# Shaping a minibinder against dihydrodipicolinate reductase

Our target is dihydrodipicolinate reductase from an unclassified Ruegeria, or possibly one domain of it: MVRAIAAFMIMLTCGCRQEVTMLTQDQLAALLEQDRQITLNRAGVTGTAHVNADQSFFVEVPRLGRDTGIWWQEGDRICSRWKTFRKDQNLCAVVGQVEDGTYRGYTPGRGSYLGEFTLLP

We start from this 74-residue minibinder: MVLMLMFADEEGFDEMLDEVERGEGDYSEQLRRILRDPRARREFVRAVRAFIREENPADKERILRILRRYGVIQ

Structure prediction before any mutation:
Amino acid sequence: MVRAIAAFMIMLTCGCRQEVTMLTQDQLAALLEQDRQITLNRAGVTGTAHVNADQSFFVEVPRLGRDTGIWWQEGDRICSRWKTFRKDQNLCAVVGQVEDGTYRGYTPGRGSYLGEFTLLP
Amino acid sequence: MVLMLMFADEEGFDEMLDEVERGEGDYSEQLRRILRDPRARREFVRAVRAFIREENPADKERILRILRRYGVIQ
């Protein structure tokens, strides 16, 4: 009885996890080759970003903050340098696709989750 | 400050918490700016609580201690 309950509990905690397919260098380049307006989401915070093909970007969370910077690509990583957020640091991410138009960022080394973004029309 | 909730990795988050805990620097000033606006303050607290709930960070007690220091929560 105890073993059956434990096995049952294990099966119940095996939840559905969204599959994420990591972008290759060419797929990331294709994503970034045109100006993008995106919605950013993490931990209940929603923001908007403009990521431009001229390698500029702007991010805004209404009333809470905004920033701007430059981005560039290094292989399958998008790297950025921000005017105020973590000033003087190059910040890089790898990008995974959750579904058409929806992506997640992760740190290149440890793979720590950085947030979700969705392309706007 | 709110951008750290959205984009920080673990190392960047720890650096921010160290600075805010000292009460000096750009992150501390950004936090004070947010907290001076009652609407921004409310939205920020909601965002931090959602972050703690959804991501269950190892540093959640440290985050709560900092918010208490700034008089944001009990």
């Amino acid at each position: 009885m105890v073993r059956a309950i434990a096995a049952f509990m294990i099966m119940l905690t095996c939840g559905c996890r969204q599959e994420v397919t990591m972008l290759t260098q060419d797929q990331l380049a294709a994503l970034l080759e045109q100006d993008r307006q995106i919605t950013l989401n993490r931990a209940g915070v929603t923001g908007t970003a403009h990521v431009n093909a001229d390698q500029s970007f702007f991010v805004e969370v209404p009333r809470l903050g905004r920033d701007t910077g430059i981005w560039w690509q290094e292989g399958d990583r998008i790297c950025s340098r921000w005017k105020t957020f973590r000033k003087d640091q190059n910040l890089c991410a790898v990008v995974g696709q959750v579904e058409d138009g929806t992506y997640r960022g992760y740190t290149p080394g440890r793979g720590s989750y950085l947030g979700e973004f969705t392309l706007l029309p | 400050m709110v951008l750290m909730l959205m984009f920080a990795d673990e190392e960047g988050f720890d650096e921010m918490l160290d600075e805010v805990e000292r009460g000096e620097g750009d992150y501390s000033e950004q936090l004070r700016r947010i907290l001076r606006d009652p609407r921004a303050r409310r939205e920020f607290v909601r965002a931090v609580r959602a972050f703690i709930r959804e991501e269950n960070p190892a540093d959640k007690e440290r985050i709560l201690r900092i918010l208490r220091r700034y008089g944001v929560i009990q």

The site lies across the target's strands and loops, where hydrophobic residues such as V45, L64 and F85 sit among the arginines R42, R63 and R86. Every structure and binding effect here is computed rather than measured. Each design is made from, and compared with, the best so far, which we call the working design.

## The loop facing target R42

We begin with E to R at position 55, a binder loop glutamate that forms a salt bridge with target R42. The binder bearing this mutation is predicted to engage the target less tightly than the starting design. No reliable pose emerges, plausibly because an attraction has become a repulsion between arginines.

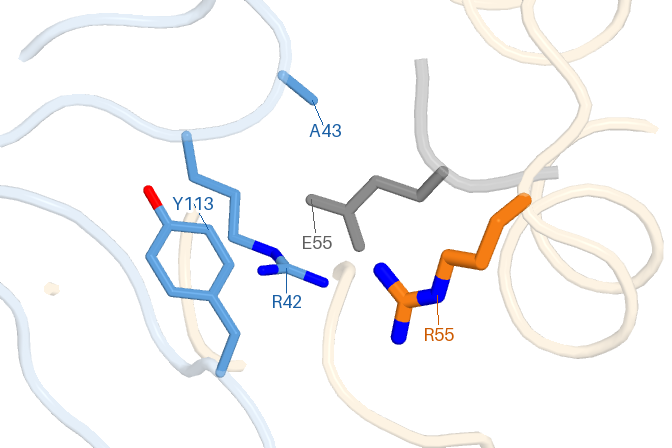
E to R at position 55, with the old side chain gray, the new one orange, and target R42, A43 and Y113 blue. Here and below, any dashes link polar atoms that lie close in one sampled model; some don't hold up in repeat predictions, and the text doesn't count them.

The next design combines that mutation with V to L at position 2 and I to V at position 73, both in loops. Binder V2 rests against target V45, V61 and L64, while I73 has no steady contact. Together they make the predicted interaction weaker. The pose is again uncertain, and R55 could be enough to explain that.

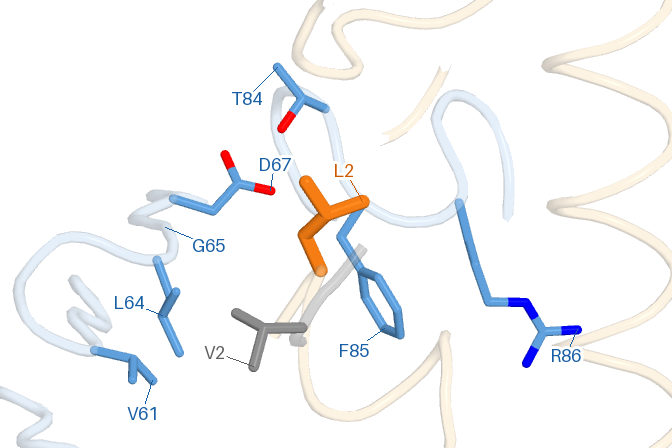
V to L at position 2, overlaid on the earlier pose, with target V61, L64 and F85.

Now we take V to L at position 2 and E to R at position 55 with K to F at position 60, a helix 5 lysine with no lasting target contact. With these in place, the binder plausibly binds worse, according to the prediction. Without a dependable pose, we cannot say what the phenylalanine touches.

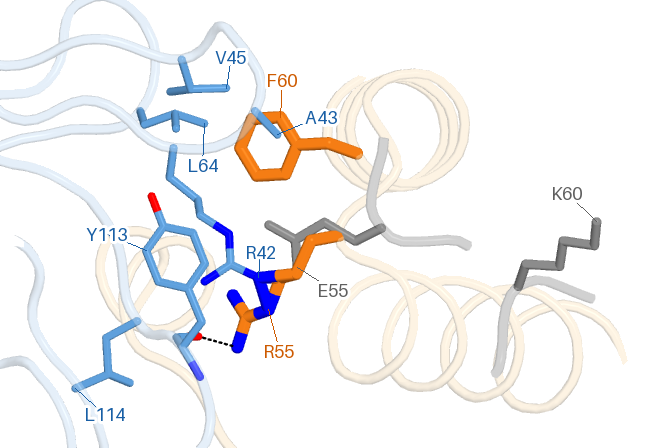
E to R at position 55 and K to F at position 60, with target R42, A43, V45 and L64.

Suppose we leave the valine alone and make only E to R at position 55 and K to F at position 60. This variant is expected to bind less strongly, and it too finds no settled pose. Every variant so far shares R55, the likeliest culprit, and the starting sequence remains our working design.

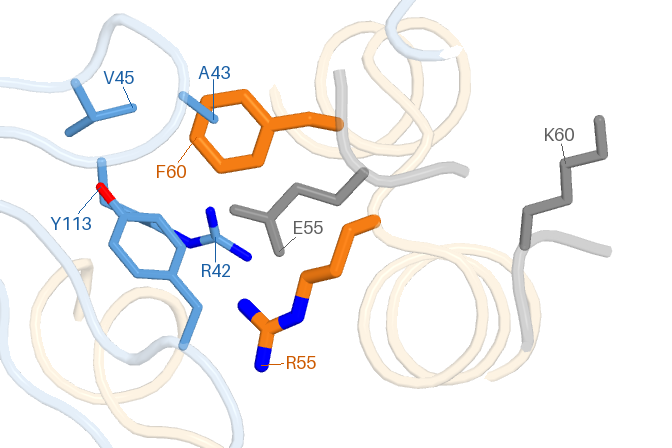
E to R at position 55 and K to F at position 60, with target R42, A43, V45 and Y113.

## Around target L64, F85 and R86

Here K to F at position 60 comes with M to F at position 4, a helix 1 methionine lying against target F85 and R86. The binder bearing this pair is predicted to engage the target more tightly, and it becomes the working design.

The pose shifts. Binder F4 keeps the contact with target F85, F60 reaches target V45 and L64, and binder V2 gains a backbone hydrogen bond with target L64. Covering more hydrophobic surface probably helps, though this design cannot divide the credit.

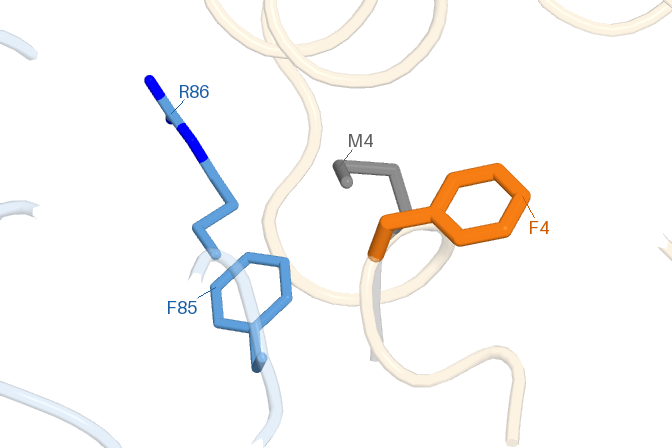
M to F at position 4, with target F85 and R86.

Next comes E to Q at position 15, in helix 2, where the glutamate only grazes target R86 and Q89. Relative to the working design, the computed interaction is weaker. The glutamine hydrogen-bonds to both residues, but the binder loses backbone hydrogen bonds to target L64 and R42, and its F7 leaves target L40. The local gain seems to cost more elsewhere.

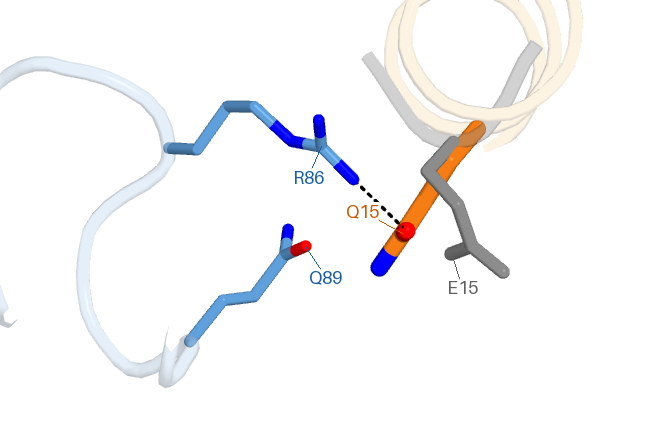
E to Q at position 15, with target R86 and Q89.

We repeat that mutation alongside M to D at position 1 and E to N at position 55. Binder M1 touches target T84, while E55 pairs with target R42 and leans on Y113. The prediction is that this binder plausibly binds better, so all three mutations carry forward.

Binder D1 now meets target G65, Q15 hydrogen-bonds to target R86 and Q89, and N55 hydrogen-bonds to target R42 while staying against Y113. So the salt bridge is dispensable here. Since Q15 alone is unfavorable, the gain presumably depends on D1, N55 or the combination.

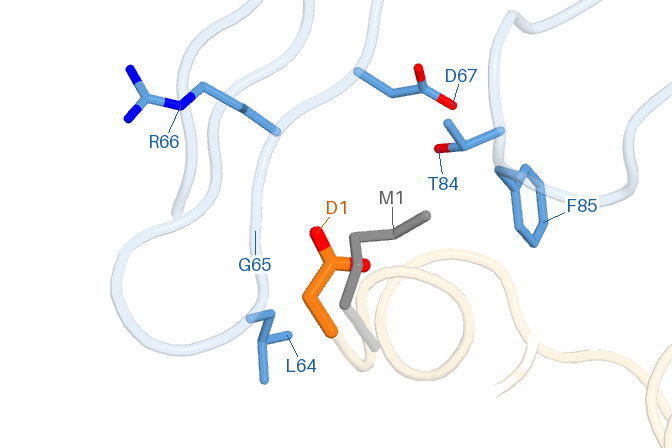
M to D at position 1, with target G65, T84 and their neighbors.

## Beside target R42 and A43

Now consider N to R at position 55, replacing the asparagine that contacts target R42 and Y113. This variant is predicted to bind far less strongly, and its placement is unresolved. This time there is no salt bridge to lose, which suggests that arginine's own charge or bulk is a problem.

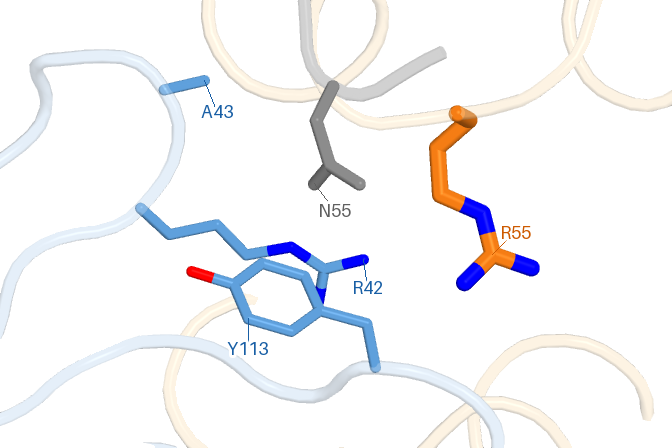
N to R at position 55, overlaid on the earlier pose, with target R42, A43 and Y113.

The following design joins that mutation to D to M at position 1 and V to L at position 2, whose current residues touch target G65 and L64 respectively. The modelled binder engages the target far less tightly than the working design. No trustworthy pose appears, so the changes at the N terminus apparently cannot offset R55.

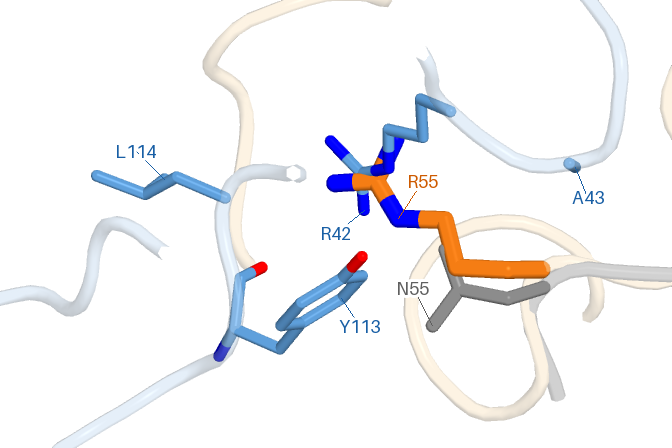
N to R at position 55, overlaid on the earlier pose, with target R42, A43, Y113 and L114.

We move to helix 4 for F to M at position 51, where the ring sits against target R42 and A43. This makes the predicted interaction much stronger and gives us a new working design.

Methionine touches the same residues, but its surroundings adjust. The backbone of binder L5 gains a hydrogen bond to target R42, and binder N55 trades its bond to that arginine for one to the backbone of target A43. A slimmer side chain may let these polar groups settle more favorably.

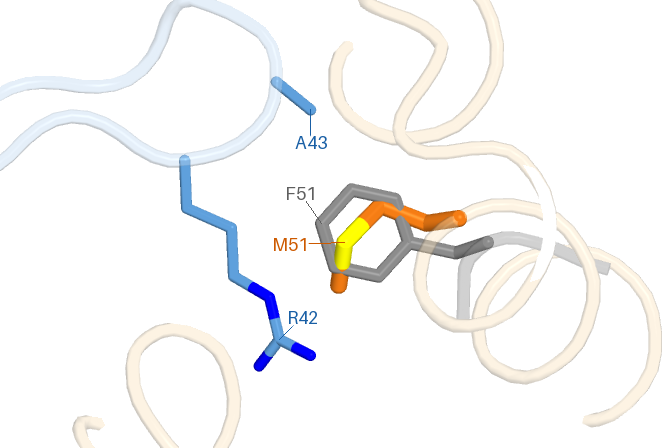
F to M at position 51, with target R42 and A43.

Then we try M to Y at position 51, with G to T at position 12 and Q to I at position 15. In helix 2, binder G12 brushes target R86, and Q15 hydrogen-bonds to target Q89. With these in place, the binder is expected to bind far worse.

The pose shifts, and neither new helix 2 residue holds a contact. The tyrosine hydrogen-bonds to the backbone of target R42 and touches A43 and V45, but binder F7 loses target L40 and V59. A bulky ring may displace the binder, although the other mutations could share the blame.

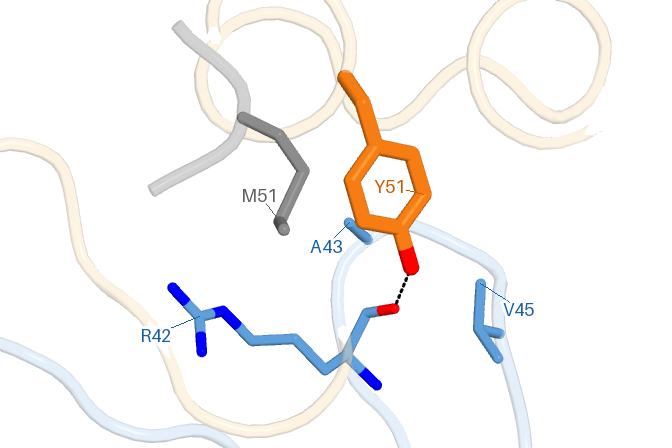
M to Y at position 51, with target R42, A43 and V45.

## Binder helix 1 and the loop after it

This design pairs M to Q at position 51 with L to M at position 3. The leucine nestles against target V61, G65, R66 and D67, and its backbone bonds to that of target L64. The variant probably binds far less strongly, by prediction.

Binder M3 lies against target L64 and F85 instead, and Q51 retains only target A43. Backbone bonds from binder V2 and L5 also disappear. Either the altered helix 1 packing or the polar residue at position 51 could be responsible.

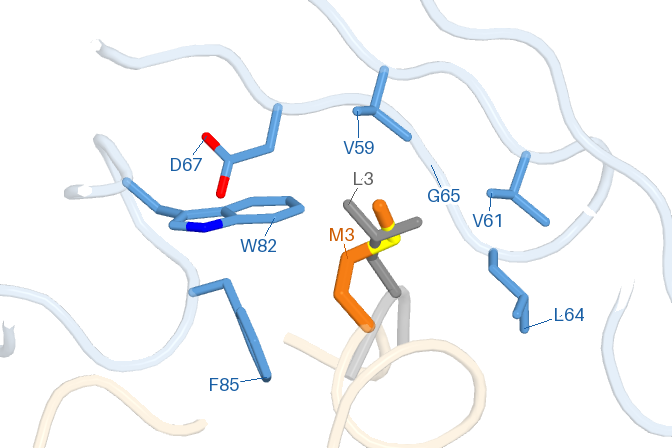
L to M at position 3, with target V61, L64, G65, D67 and F85.

With D to E at position 9, we lengthen a loop residue that forms a salt bridge with target R86 and touches T107. This binder is predicted to engage the target about as tightly as the working design, which stays. The glutamate keeps the bridge and touches target L114 instead, suggesting that either acid's length fits.

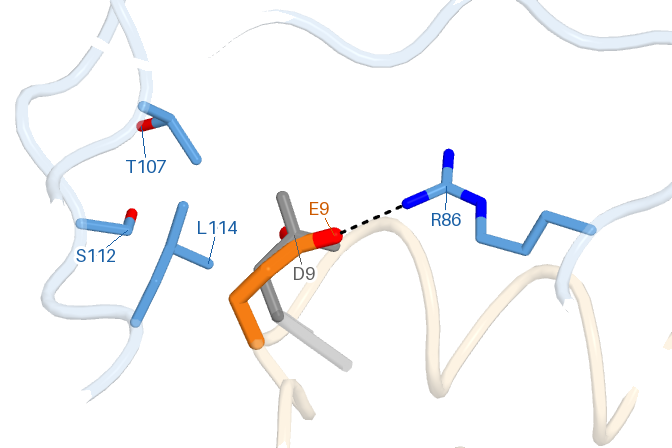
D to E at position 9, with target R86, T107, S112 and L114.

Next door is A to Y at position 8, where the alanine's backbone hydrogen-bonds to target R42. The computed interaction becomes much weaker. Tyrosine keeps that bond and reaches target F85 and R86, but binder F4 loses target F85, and binder L3 and L5 lose backbone bonds. The large ring probably crowds helix 1 out of its preferred position.

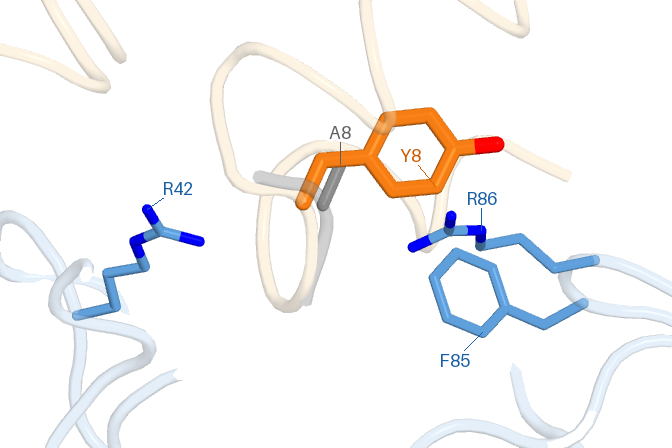
A to Y at position 8, with target R42, F85 and R86.

## Binder helices 4 and 5

Now take F to L at position 60, whose ring spans target R42, A43, V45 and L64. With leucine in place, the binder is predicted to bind far worse, and no convincing pose remains. Leucine is also hydrophobic, so the ring's size or flat shape seems to matter.

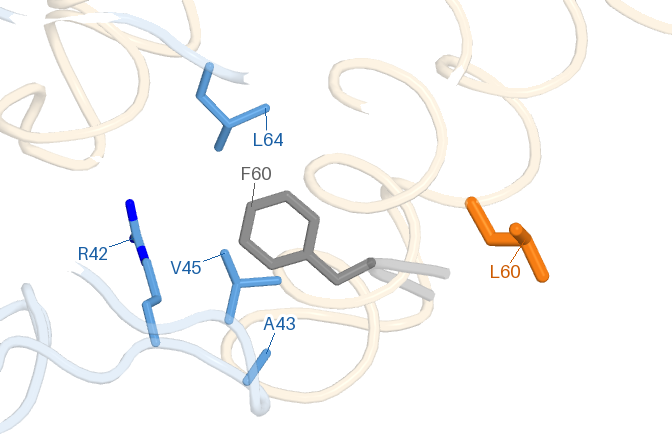
F to L at position 60, overlaid on the earlier pose, with target R42, A43, V45 and L64.

We return to the methionine against target R42 and A43 for M to V at position 51. This variant is expected to bind about as strongly, and we keep methionine. Valine touches only target R42, and binder M6 loses its backbone bond to that residue. A modest nonpolar side chain may be all this position needs.

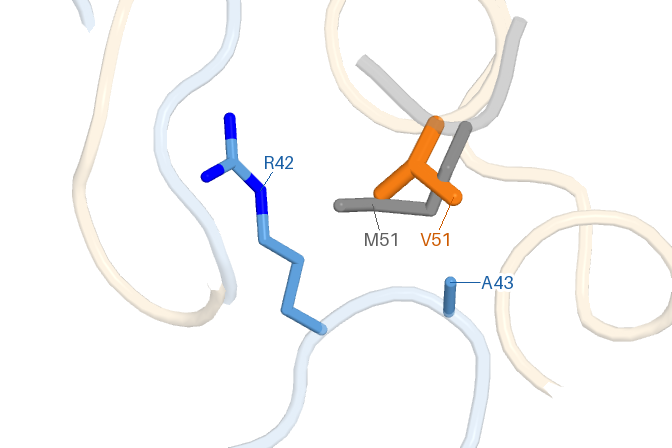
M to V at position 51, with target R42 and A43.

In the connecting loop we try N to I at position 55. The asparagine hydrogen-bonds to the backbone of target A43 and rests against A43 and Y113. The binder bearing isoleucine is predicted to engage the target far less tightly. Its pose is uncertain, but a branched hydrocarbon cannot supply that side-chain hydrogen bond, which may explain the loss.

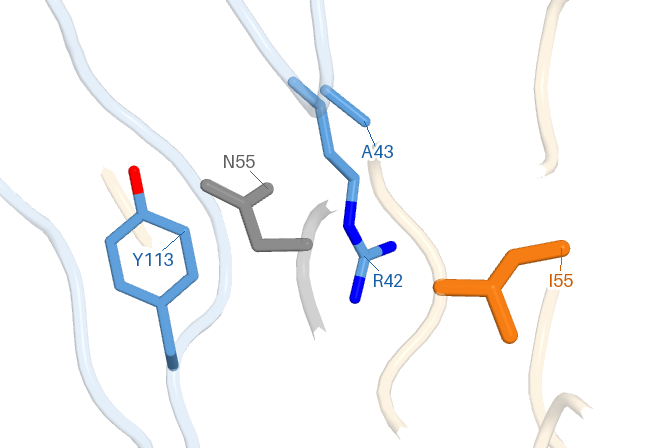
N to I at position 55, overlaid on the earlier pose, with target R42, A43 and Y113.

## The whole interface

The best design overall carries D1, F4, Q15, M51, N55 and F60. It has a confidently modelled interface and is predicted to bind far better than the start: DVLFLMFADEEGFDQMLDEVERGEGDYSEQLRRILRDPRARREFVRAVRAMIRENNPADFERILRILRRYGVIQ

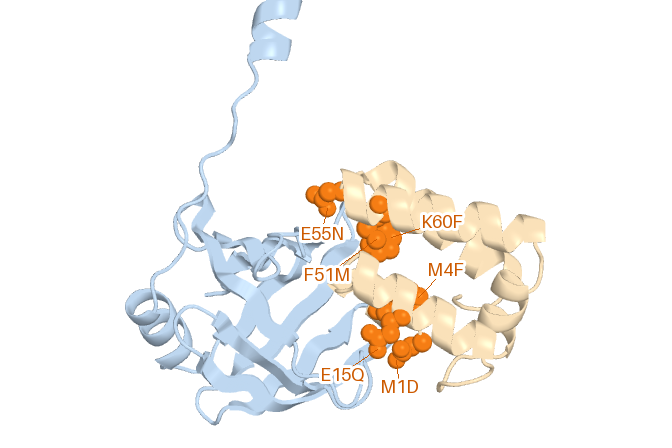
The final complex, with the target pale blue, the binder pale orange, and side chains that differ from the start as orange spheres.

So what does this target want? The predictions favor a hydrophobic helix 1, with binder L3 against target V61, F4 against target F85, M6 against target V45 and L64, and F7 among target L40, V59, W82 and F85. Backbone hydrogen bonds to target L64 and R42 hold this stretch, and either acid at binder position 9 can pair with target R86.

Around target R42 and A43, they favor phenylalanine at binder position 60, a modest nonpolar residue such as methionine or valine at 51, and a compact hydrogen-bonding residue such as asparagine at 55. Binder D1, F4 and Q15 are supported only in combination.

They disfavor arginine or isoleucine at 55, leucine at 60, tyrosine at 8 and, probably, aromatic rings in general at 51. Judge each new contact by what it displaces, because several designs gain one while losing backbone hydrogen bonds, and their predicted binding falls.